# Minibinder variants against the Transcriptional-regulating factor 1 ELM2 domain

The target is the ELM2 domain of mouse Transcriptional-regulating factor 1.

Target sequence: PRINIGLRFQAEIPELQDVSALAQDTHRATLVWKPWPELENQALQQQVENLLNLCCSSALPGGGTNSEFALHSLFEAKGDVMATLEMLLLRK

Starting binder: HLSPADQFIRFALRNGYNLYVAIDPDGNRVLLAIREDDDPDDPDNVILRIHVLIIRPDGTVSLRYFQRVIPRR

Predicted starting complex, target first:
């Protein structure tokens, strides 16, 4: 399935070879998020979505997206939603 | 509401993808959503499904999908 953000965005994709090489050479890429099996639980999935929604209302240091930063923080906290929320709220 | 990056991240979350971030030499942010699926035609292989969102410094984006069949580890 494709992400539906518009066909003209898809037409601007760089040469497949360059993108494929980057995907294969992940030492230049940082793992930000890896799902765990319990996340198939719809209630837990919703808790994570709610965390991301809350974090979109705050400024992020360093210029990343609110969703990216929040999700990575959750990953570093090994899925502890409450610890992640506490950390994000303390950062202002 | 949601930016293309936020939409991509939500897609990765909802569909069980690993998410990677990189900066290429031109300053583009590259988001990679990568998942392995079983190959229904050959149990010795998996299908690697890769979505790539490229975010240029001017804010414009490009989205690409490709897949590869690789040996099961």
């Amino acid at each position: 399935p494709r992400i539906n953000i518009g066909l003209r965005f898809q037409a601007e994709i760089p040469e497949l070879q360059d993108v494929s090489a980057l995907a294969q050479d992940t030492h230049r890429a940082t793992l930000v998020w890896k799902p765990w099996p319990e996340l198939e639980n719809q209630a837990l999935q919703q808790q994570v979505e709610n965390l991301l929604n809350l974090c979109c209302s705050s400024a992020l240091p360093g210029g990343g997206t609110n969703s990216e930063f929040a999700l990575h923080s959750l990953f570093e906290a090994k899925g502890d939603v409450m610890a992640t929320l506490e950390m994000l709220l303390l950062r202002k | 509401h949601l930016s293309p990056a936020d939409q991509f991240i939500r897609f990765a979350l909802r569909n069980g993808y690993n998410l990677y971030v990189a900066i290429d030499p031109d300053g583009n942010r590259v988001l990679l959503a990568i998942r392995e699926d079983d190959d229904p035609d050959d149990p010795d292989n998996v299908i690697l499904r890769i979505h790539v969102l490229i975010i240029r410094p001017d804010g414009t984006v490009s989205l690409r999908y490709f897949q590869r069949v690789i040996p099961r580890r």

All structures and binding outcomes here are predictions, with no affinity measurements behind them.

Round 1. D6E, S62E and R64H together are predicted to be deleterious relative to the starting design. Binder Asp6, in the helix, originally hydrogen-bonds to target Ser67, while Ser62 and Arg64 on the binder's fourth strand make little or no contact. The variant cannot be placed reliably on the target, so the cause is unclear.

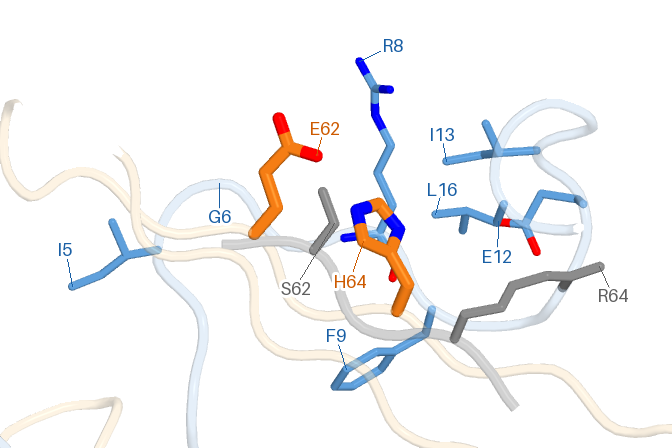
R64H and S62E, with old side chains in gray, new ones in orange, and target residues including Phe9, Glu12 and Leu16 in blue. In every panel, a dashed line is a polar contact in that particular model; the description keeps to bonds found in a majority of the models.

Round 2. With L63P and F66Y, the design probably comes out behind in the prediction. On the fourth strand, binder Leu63 rests against target Ile3 and Ile5, whereas proline meets target Phe9 in a shifted pose. Binder Tyr66 retains target Leu16 and Val19 and adds Ile13. Proline lacks a backbone NH and may disturb the strand.

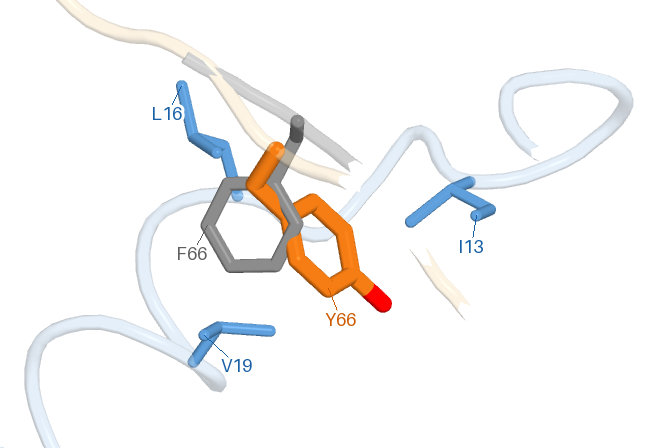
F66Y near target Ile13, Leu16 and Val19, with the old binder superimposed on the new pose.

Round 3. H51P and S62E decrease predicted affinity. Binder position 51, on the third strand, only grazes the target with either side chain, and position 62 has no lasting contact. The binder shifts, its Phe11 leaving target Ile3 and its Leu13 leaving target Gln45 and Glu49, which suggests an indirect effect.

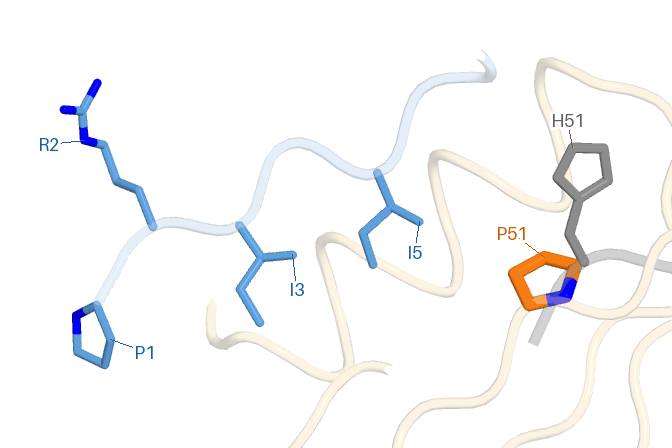
H51P beside target Pro1, Arg2, Ile3 and Ile5.

Round 4. L19W and V30L are predicted to be strongly deleterious. Binder Leu19, on the first strand, pairs its backbone with target Val32 and Trp33 and packs against both; binder Val30 only brushes target Leu22. No dependable pose emerges for the variant. Tryptophan may be too bulky for this strand pairing, though it is not tested alone.

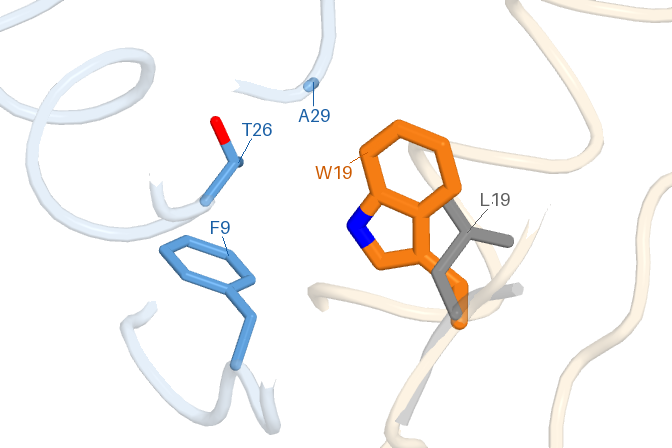
L19W with target Phe9, Thr26 and Ala29, the old binder overlaid on the new pose.

Round 5. I9A, A22K and I70V are predicted to be neutral, so the starting design remains the running best. Binder Ala9 touches target Ser67 and Glu68 as isoleucine does. Binder Lys22 keeps target Ala29, reaches Arg28 and forms a salt bridge with Asp25, while binder position 70 has no stable partner. The bridge from binder Arg10 to target Glu49 disappears, so gains and losses may cancel.

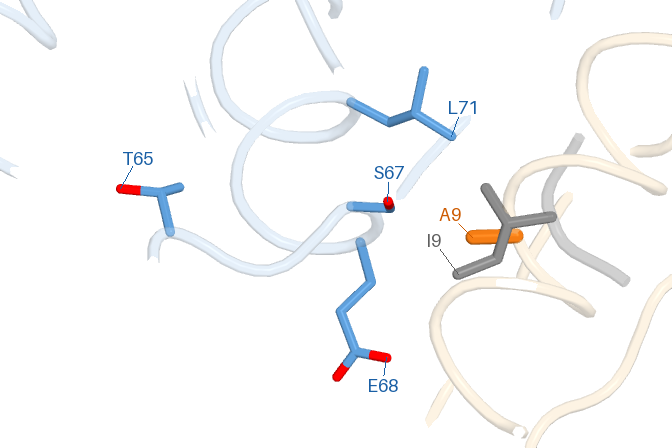
I9A beside target Thr65, Ser67, Glu68 and Leu71.

Round 6. I9A, A22K and I50H come out ahead in the prediction, and all three enter the running best. On the third strand, binder Ile50 has no consistent contact, but histidine lies against target Asp25 and hydrogen-bonds to it. Binder Ala9 keeps its partners, and Lys22 rests on target Arg28 and Ala29. Since those two mutations also appear in round 5, a hydrogen-bond donor facing the carboxylate is the likeliest source of the gain, although the two variants also differ at position 70.

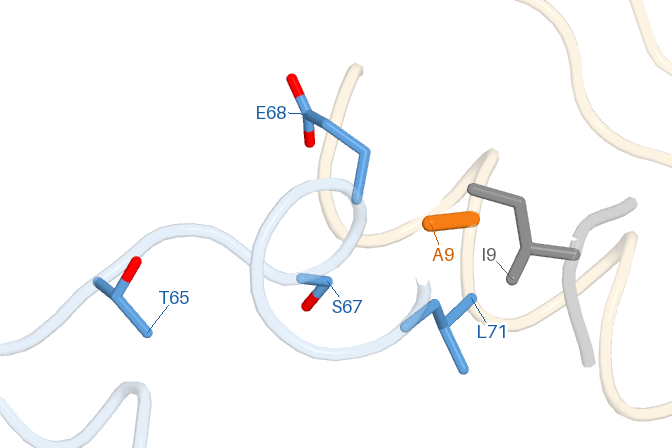
I9A with target Ser67 and Glu68, along with Thr65 and Leu71.

Round 7. With D6L, V21A and F66R, predicted affinity decreases sharply. Binder Asp6 hydrogen-bonds to both the backbone and side chain of target Ser67; leucine's side chain can do neither and meets target Leu52 and Cys56 instead. Binder Ala21 keeps its backbone bond to target Thr30 but trades Val32 for Glu68. Binder Arg66 gains salt bridges to target Glu15 and Asp25, apparently too little to offset the losses.

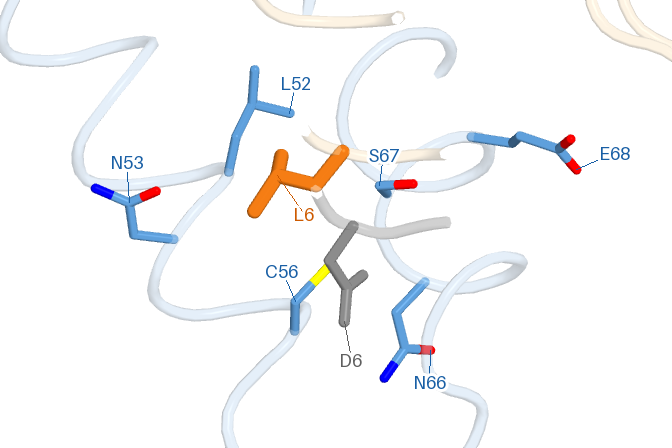
D6L among target Leu52, Asn53, Cys56 and Ser67.

Round 8. L13F and I70V are predicted to be beneficial, and both are carried forward. From the helix, binder Leu13 sits among target Trp33, Gln45, Val48, Glu49 and Leu71. Phenylalanine keeps these neighbors and reaches target Leu39, though a backbone hydrogen bond to Gln45 is lost. Binder position 70 gives up its contact with target Asp18. Fuller packing of a largely hydrophobic pocket plausibly explains the gain, but the mutations are not separated.

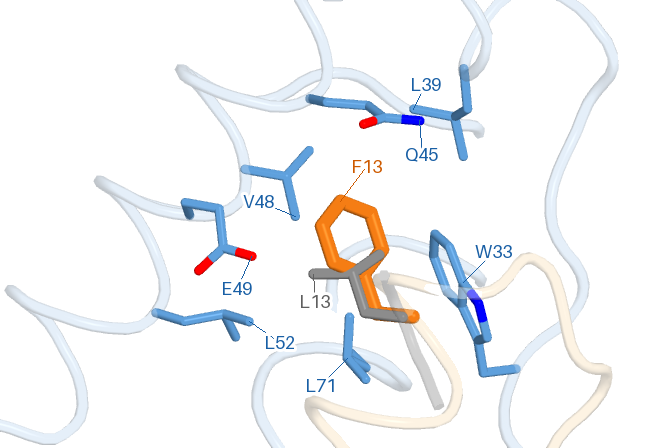
L13F surrounded by target Trp33, Leu39, Val48 and Leu71.

Round 9. A5R increases predicted affinity and joins the running best. Binder Ala5, early in the helix, scarcely reaches target Glu68, whereas the long, positive arginine forms a salt bridge with it. Binder Arg29 loses its own bridge to that glutamate, so position 5 may simply be the better place from which to pair the charge.

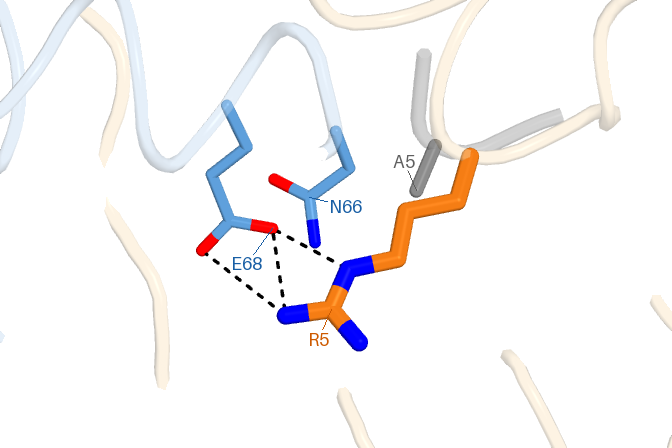
A5R next to target Asn66 and Glu68.

Round 10. L19I, L32V and R68F are predicted to be harmful. Binder Ile19 preserves the pairing with target Val32 and Trp33, and binder position 32 stays marginal. On the fourth strand, replacing binder Arg68 exchanges a salt bridge to target Asp25 for nonpolar contact with target Val19. Binder His50 also loses its hydrogen bond to that aspartate, so leaving the charge without these partners may be the cost.

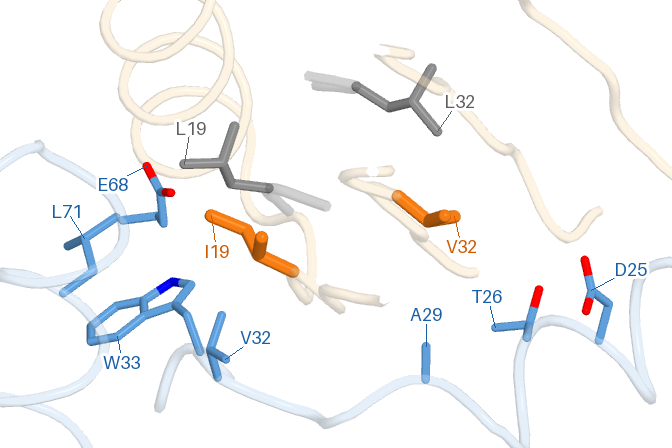
L19I and L32V with target Asp25, Thr26, Val32 and Trp33.

Round 11. N18S and Y20M leave predicted affinity about level and are not kept. On the first strand, binder Asn18 lies against target Leu31 and Lys34, which the shorter serine only skims. Binder Met20 covers the same target residues as tyrosine, Thr26, Ala29, Thr30 and Leu31, suggesting that this surface does not require an aromatic ring.

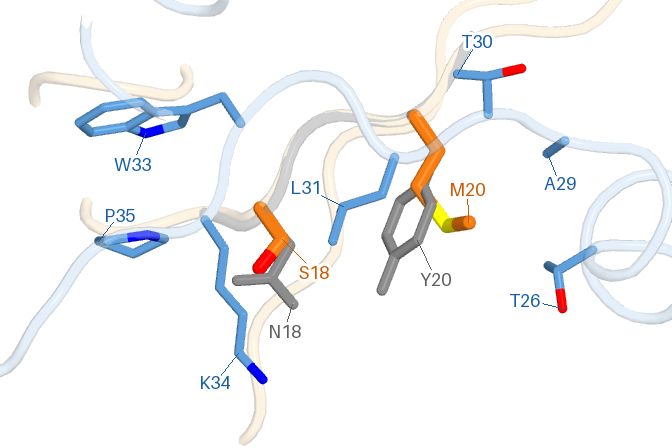
Y20M and N18S near target Thr26, Ala29, Leu31 and Lys34, with the old binder superimposed on the new pose.

Round 12. D6E and F13Y come out far behind in the prediction. Binder Glu6 touches target Thr65 and Ser67 but lacks aspartate's hydrogen bonds to the serine. Binder Tyr13 loses target Leu39, Gln45 and Glu49 while picking up Leu52. Both mutations look conservative, yet an extra methylene may spoil hydrogen-bond geometry, and a hydroxyl may be costly to bury. Either or both could be responsible.

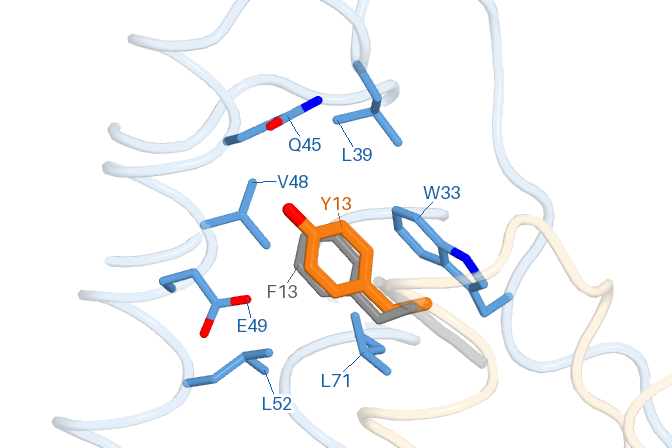
F13Y among target Trp33, Leu39, Val48, Leu52 and Leu71.

Round 13. H1G, K22E and R73Q are predicted to be harmless, and the running best is unchanged. At the binder's ends, position 1 still has no regular partner and Gln73 settles against target Ser20. Binder Glu22 contacts target Arg28 and Ala29 just as lysine does, so the sign of the charge seems to matter little here.

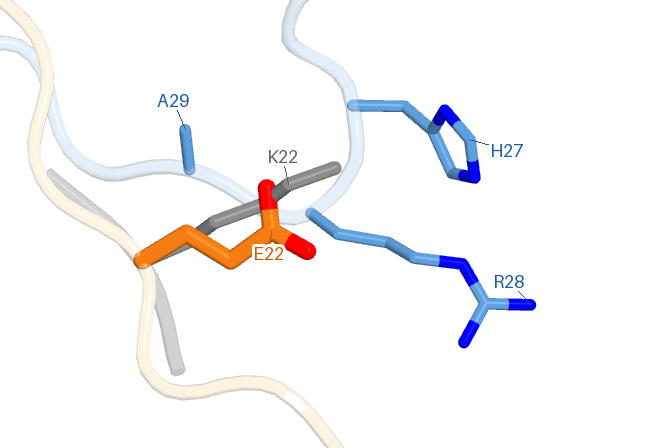
K22E beside target His27, Arg28 and Ala29.

Round 14. F13M is predicted to be neutral and is not carried forward. Binder Met13 retains target Trp33, Leu39, Val48, Glu49 and Leu71, missing only Gln45. A flexible nonpolar side chain appears to fill this pocket about as well as the ring.

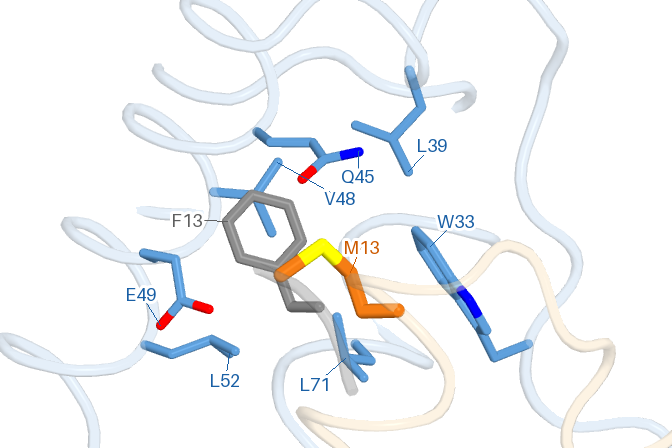
F13M surrounded by target Trp33, Leu39, Gln45, Val48 and Leu71.

Round 15. R10V and V21T are predicted to be deleterious. Binder Arg10 hydrogen-bonds from the helix to target Asn53, Ser67 and the backbone of Leu52, and the short, nonpolar valine loses all of these bonds. Binder Thr21 keeps target Thr30 and Val32 but no longer touches Glu68. The missing arginine bonds are a plausible cause, though threonine may contribute.

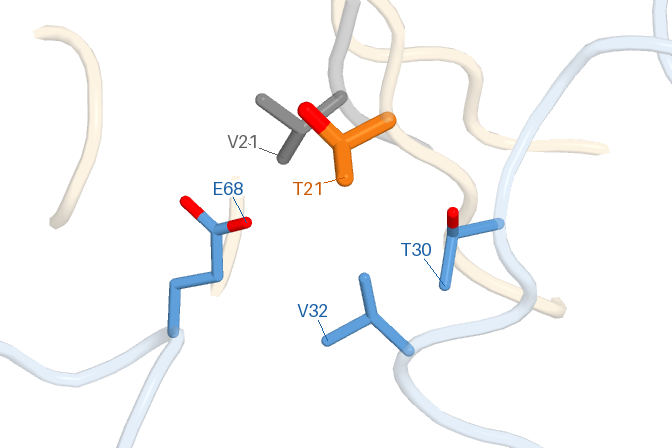
V21T with target Thr30, Val32 and Glu68.

The best design overall is that of round 9, carrying A5R, I9A, L13F, A22K, I50H and I70V. It comes out far ahead of the start in the prediction, and its interface is modelled with moderate confidence.

Final binder: HLSPRDQFARFAFRNGYNLYVKIDPDGNRVLLAIREDDDPDDPDNVILRHHVLIIRPDGTVSLRYFQRVVPRR

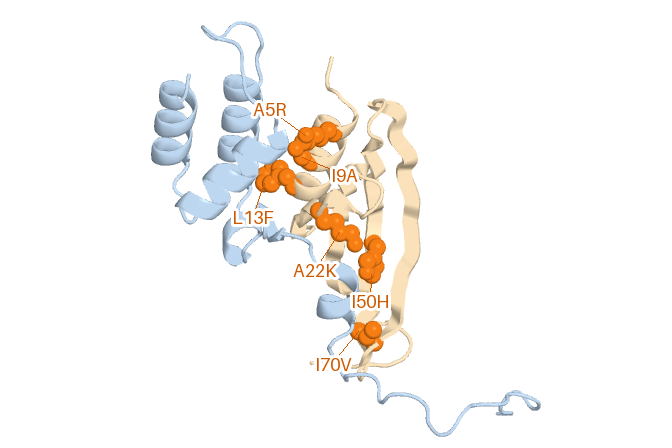
The final complex, with the target pale blue, the binder pale orange and side chains that differ from the start as orange spheres.

The predictions favor a binder helix that combines hydrophobic packing with well-placed polar groups. Binder position 13 suits phenylalanine or methionine, facing target Trp33, Leu39, Val48 and Leu71. Nearby, the preferred binder residues are Asp6 for target Ser67, Arg10 for target Leu52, Asn53 and Ser67, and Arg5 for target Glu68, the last being the only gain traced to a single mutation. Alanine appears sufficient at binder position 9.

On the binder's sheet, the predictions favor keeping Leu19 and Val21, whose backbones pair with target Thr30, Val32 and Trp33, and presenting His50 and Arg68 to target Asp25. Binder positions 18, 20 and 22 and the chain ends tolerate the substitutions tried. The changes to avoid, all inferred from combined mutations, are proline in the strands, tryptophan at 19, tyrosine at 13, and replacements of Asp6, Arg10 or Arg68 that remove their polar contacts.